Side-chain replacements in a minibinder against a SiaC family protein

This site on the SiaC family regulatory phosphoprotein domain-containing protein of Pseudomonadota sets hydrophobic side chains among serine and threonine hydroxyls, a lysine and several carboxylates. A binder has to cover the nonpolar surface while compensating the polar groups for the water it displaces. The structures and binding effects described here are a model's predictions, plausible perhaps, but unmeasured.

Target sequence: MTDTTLPTVIVLAATSATPEVNFDFAAHRLVLKGEAYPENAAAFFRPLLQAVESWLEEIPAESAPLQLHVALSYFNSSSTKLLFEFFESLNGFAKRGKACELHWYYDADDDISEEFGQEVSLDFPALAVFLTPDLNAC

Starting binder, 90 residues: SNSFKESVDALEEKLKEYGIEDDEDAKEALEFLKEYAENYDDDFVEIPEIGKKMSLRELLKDLIEVGEENPRLFRFNLINLMLAIREAQQ

Target residues are always labelled as such; all others belong to the binder. Each design is made from the template, the best design so far, and its replacements carry forward only if it improves on that template.

1. With N77→Q and L83→I, predicted binding is far weaker than for the template. Both lie in helix 4, where N77 touches target S77 and hydrogen-bonds to target T80, and L83 meets target I112. The variant cannot be placed reliably on the target. Glutamine's extra methylene may misalign the amide, although branching at 83 could also contribute.

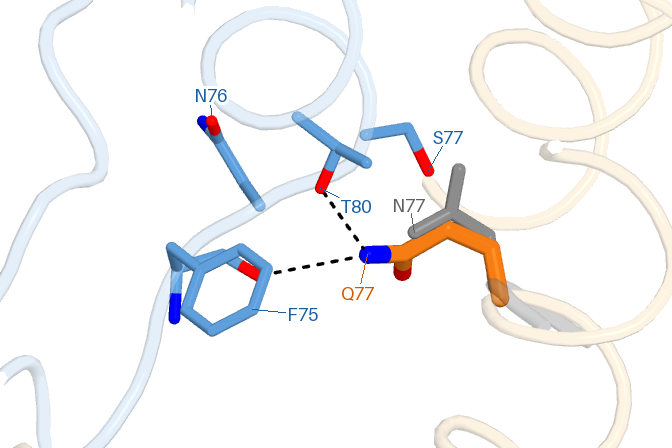
N77→Q near target S77 and T80, with the old side chain gray, the new one orange and target residues blue. Here and below, any dashes link polar atoms that lie close in one sampled model; the text follows the consensus of the predictions, so the two can differ.

2. The model indicates that E49→D with I79→M leaves the interface about as strong. The shorter loop residue D49 touches target S73 instead of target Y74, while M79 in helix 4 preserves the contact with target I112. A flexible hydrophobic side chain appears to be an adequate substitute there.

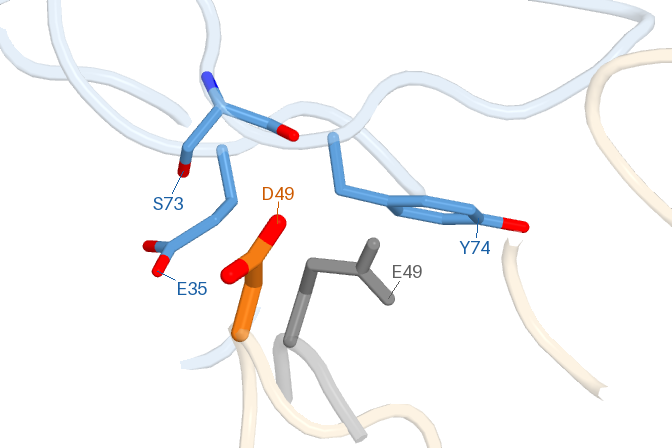
E49→D beside target E35, S73 and Y74.

3. Following I47→F and I50→R, the binder is predicted to bind about as strongly as before. In the loop, F47 gives up isoleucine's contact with target Y74, whereas R50 stays against target Y37 and adds a salt bridge to target E35. Other contacts also shift, so gains and losses may cancel.

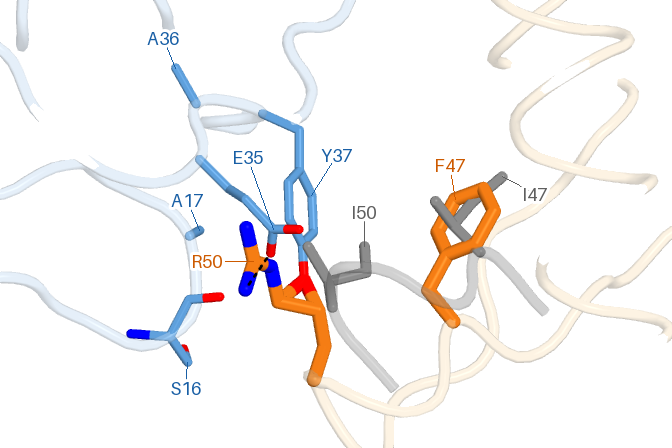
I47→F and I50→R near target E35 and Y37, with the old binder overlaid on the new pose.

4. For I50→V and L59→A, the model expects binding to hold. The smaller valine still reaches target Y37, and neither leucine nor alanine at 59, in helix 3, engages the target consistently. The trimmed hydrocarbon seems to contribute little.

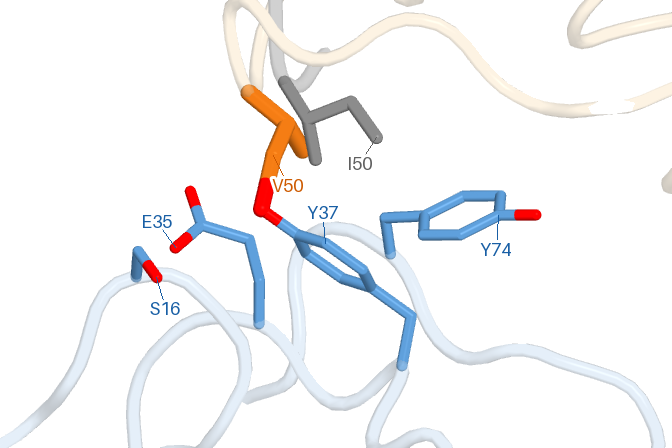
I50→V with target E35, Y37 and Y74.

5. The replacements Y36→Q and K61→E leave predicted affinity essentially unchanged. These positions, in helices 2 and 3, lack persistent target contacts before and after, which probably explains why losing a ring and reversing a charge matter so little.

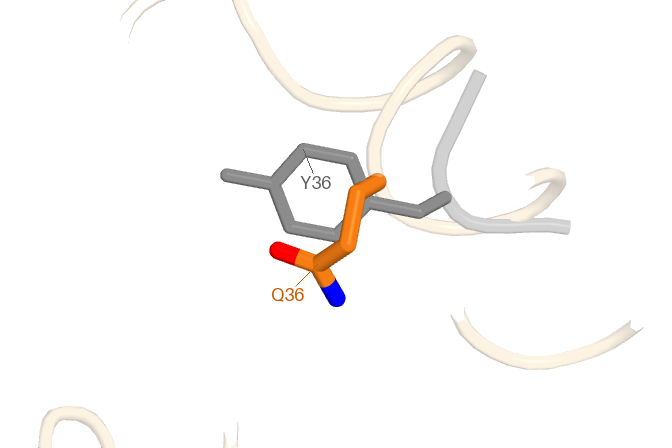
Y36→Q, with no target residue near enough to draw.

6. Computed binding for the variant with E49→M and N77→Q is far weaker than for the template. Originally E49 rests against target Y74 and N77 hydrogen-bonds to target T80; afterwards no dependable complex emerges. Because design 1 shares N77→Q, the longer amide is the likelier cause, although it is never tested alone.

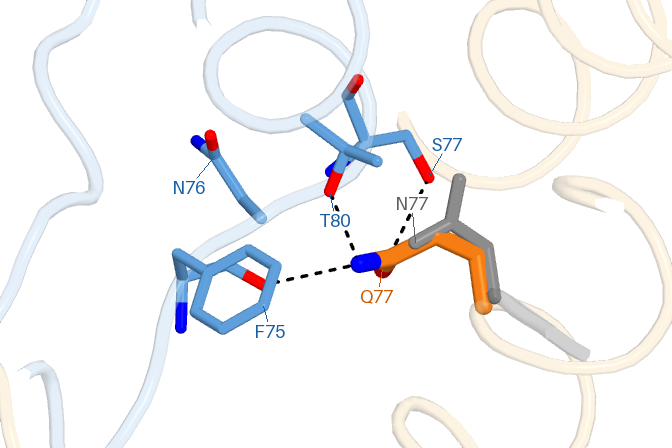
N77→Q among target F75, N76, S77 and T80.

7. According to the model, K52→R with R75→Q greatly weakens the interface. Loop residue K52 only grazes target Y37, while R75 in helix 4 forms a salt bridge with target E115. Neutral glutamine cannot sustain that ion pair, but the variant's placement is too uncertain to assign the loss to either replacement.

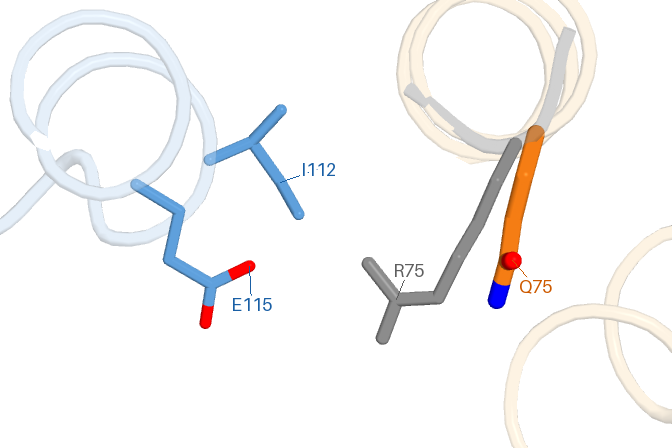
R75→Q beside target I112 and E115.

8. Following N70→Y and R72→Q, the binder is predicted to bind more strongly. Loop residue N70 scarcely reaches target F84, whereas tyrosine lies against target K81 and F84. In helix 4, Q72 exchanges arginine's salt bridges to target E119 and D123 for contact with target F84. Covering this aromatic ring plausibly outweighs ion pairs that must compete with water, though the two contributions are not separated. Both replacements enter the template.

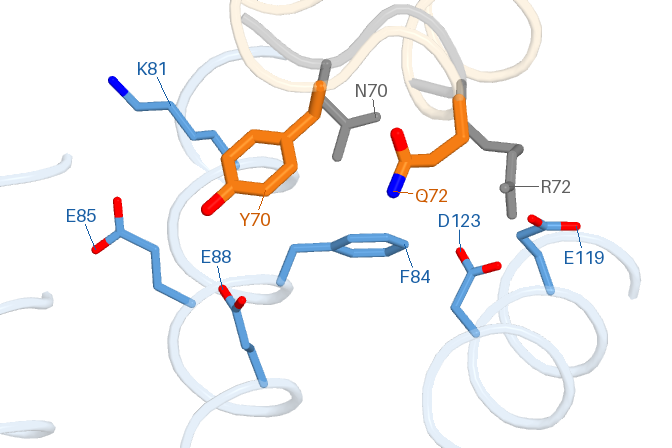
N70→Y and R72→Q with target K81, F84, E119 and D123.

9. For D62→P and I79→E, the model expects binding to fall sharply. In the template, D62 lightly brushes target S77 and I79 meets target I112; the variant has no well-defined bound arrangement. Proline may distort helix 3, and glutamate would put a charge against a hydrophobic partner. Either could suffice.

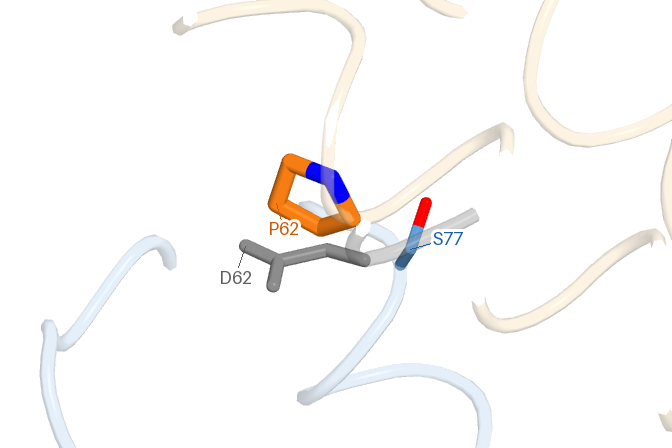
D62→P near target S77, with the variant overlaid on the earlier pose.

10. The replacements V66→L and N77→F severely compromise predicted affinity. V66 in helix 3 and N77 in helix 4 converge on target S77, and also touch target K81 and T80, respectively. No reliable complex is obtained. Both new side chains are larger and may crowd this spot, and a phenyl ring cannot reproduce the hydrogen bond to target T80.

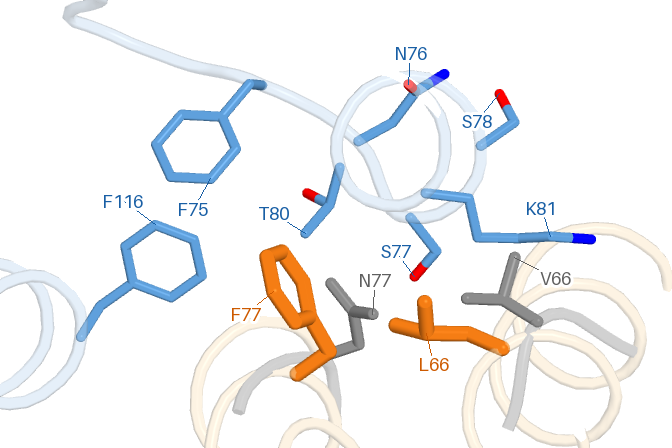
V66→L and N77→F around target S77, T80 and K81.

11. With E69→D and L73→M, modelled binding is far weaker than for the template. D69 in helix 3 retains the salt bridge to target K81 and no longer approaches the like-charged target E85. In helix 4, M73 keeps leucine's contacts with target T80 and F84 but trades target F116 for target K81. Leucine may fit the aromatic patch better, yet these modest changes do not readily explain so large a loss.

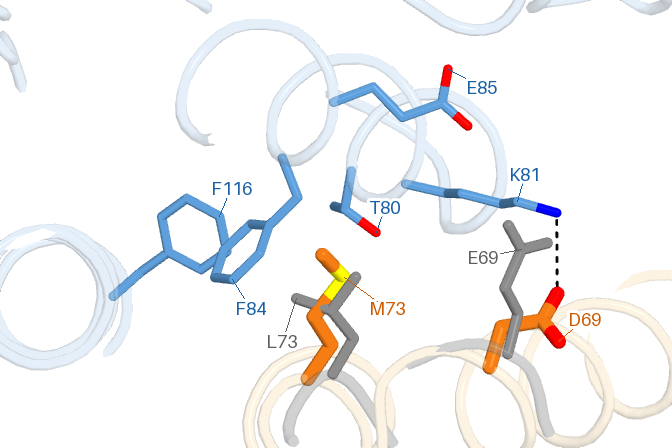
E69→D and L73→M with target T80, K81, F84, E85 and F116.

12. The model indicates that L63→Q with E69→Y weakens the interface. Position 63 in helix 3 stays in marginal contact with target S77. Y69 still touches target K81, but without glutamate's salt bridge. Losing that pairing may cost more than is gained by removing a charge near target E85, and polar Q63 might also unsettle the binder's fold.

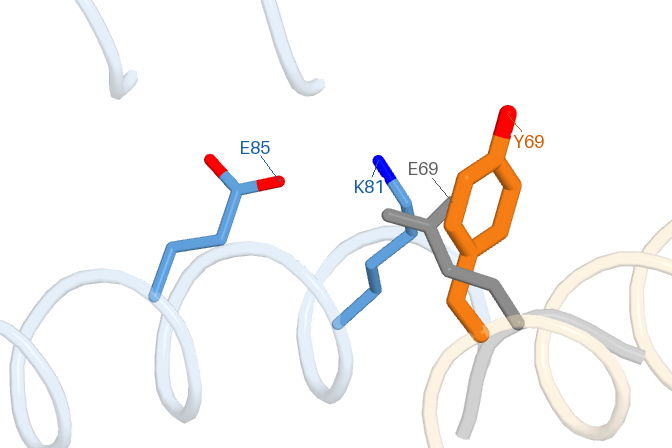
E69→Y beside target K81 and E85.

13. Following I79→W and L83→F, the binder is expected to bind more weakly. Both rings on helix 4 contact target I112, which I79 already touches and L83 only skims in the template. Added bulk brings no benefit, perhaps because rigid rings fit awkwardly around a small aliphatic partner.

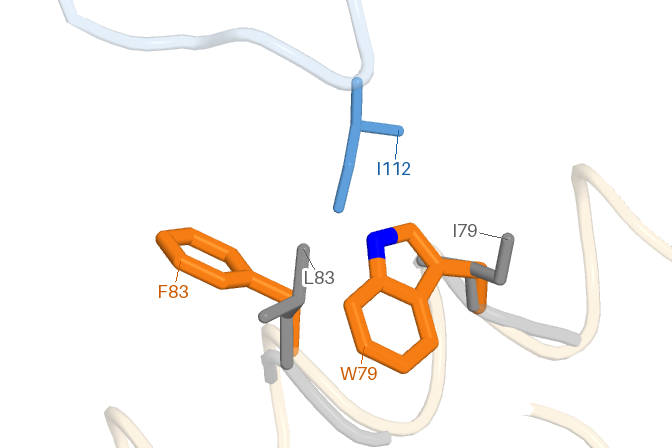
I79→W and L83→F beside target I112.

14. For Y70→D and F76→R, the model expects a steep fall in binding. Y70 covers target K81 and F84, while F76 in helix 4 lies among target I112, E115, F116 and E119. The variant cannot be positioned with confidence. Although each new charge has potential partners nearby, the loss of aromatic packing probably dominates.

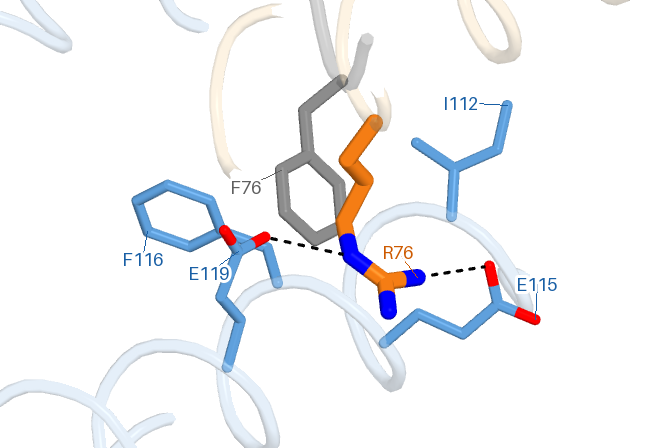
F76→R among target I112, E115, F116 and E119.

15. The replacements I50→G and R75→M spare predicted affinity. Position 50 loses target Y37, though neighbouring P48 now touches it, and position 75 loses its salt bridge to target E115. That bridge appears dispensable in this template, so its loss alone is a doubtful explanation for design 7.

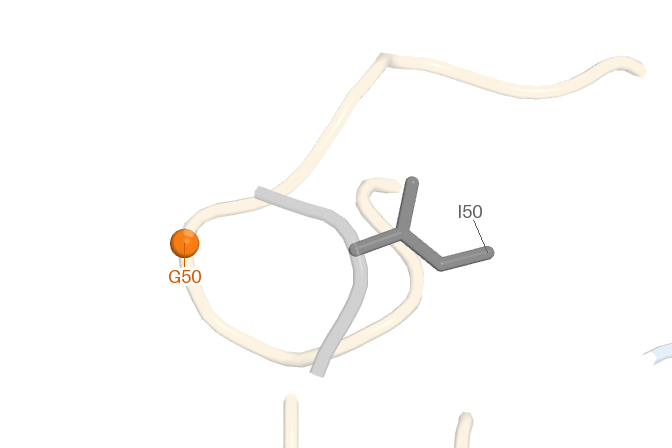
I50→G, with the old binder overlaid on the new pose and no target residue within drawing range.

16. With I50→K and L59→E, predicted binding is stronger than for the template. K50 relinquishes the contact with target Y37, while position 59, previously unengaged, now hydrogen-bonds to the side chain and backbone of target S77. A carboxylate is a good acceptor for both hydroxyl and backbone NH groups, making E59 the more plausible contributor, although it is not isolated. Both replacements carry forward.

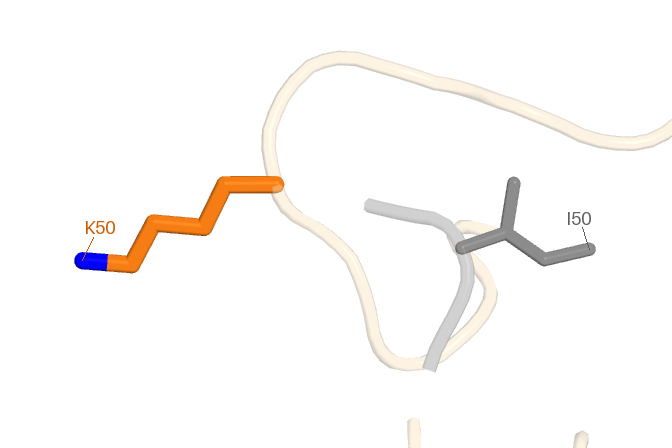
I50→K, with the old binder superposed on the new pose and no target residue close enough to show.

17. In the model, D9→K with V66→T leaves interface strength about level. Position 9 in helix 1 has no lasting target contact in either form. Threonine, similar in shape to valine, still touches target K81 and hydrogen-bonds to the backbone of target S77. Meanwhile E59 switches from target S77 to target N76, suggesting that hydrogen bonding is merely redistributed. The template is retained.

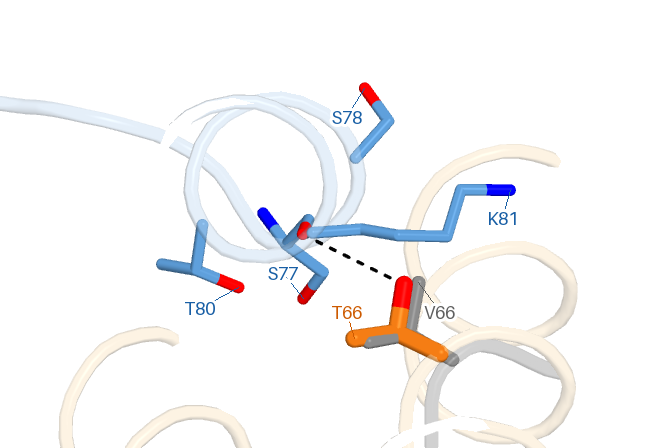
V66→T with target S77, S78, T80 and K81.

The best overall is design 16, which carries I50→K, L59→E, N70→Y and R72→Q. Its interface is modelled with confidence, and its predicted binding is far stronger than that of the starting binder.

Final sequence: SNSFKESVDALEEKLKEYGIEDDEDAKEALEFLKEYAENYDDDFVEIPEKGKKMSLREELKDLIEVGEEYPQLFRFNLINLMLAIREAQQ

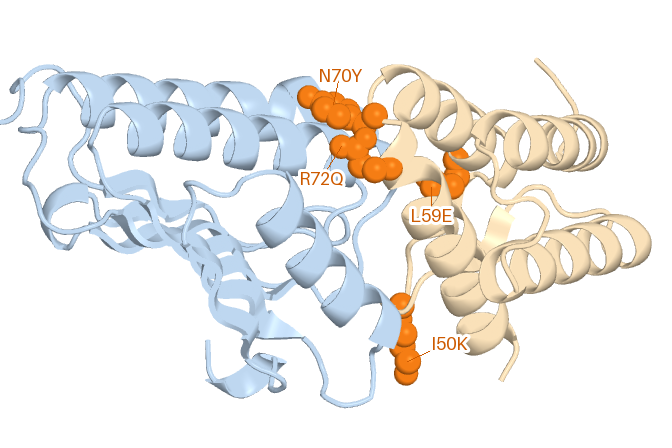
The final complex, with the target pale blue, the binder pale orange and side chains that differ from the start as orange spheres.

The predictions favor an interface carried by helices 3 and 4 and their connecting loop. Hydrophobic L73 and F76 together cover target F84, I112 and F116, supported by a medium-sized nonpolar residue, isoleucine or methionine, at 79. Aromatic Y70 and neutral Q72 extend the coverage of target F84 and, in the final complex, hydrogen-bond to target E88 and D123, respectively.

On the polar part of the site, they favor the short amide of N77 at target T80, a glutamate at 59 near target S77, compact valine or threonine at 66, and E69 opposite target K81. Position 50 tolerates varied chemistry. Because all replacements come in pairs, the cautions are inferences: the predictions most consistently disfavor enlarging N77, and more tentatively charges at 70, 76 or 79, large rings at 79 and 83, proline in helix 3, and the combinations D69 with M73 and R52 with Q75.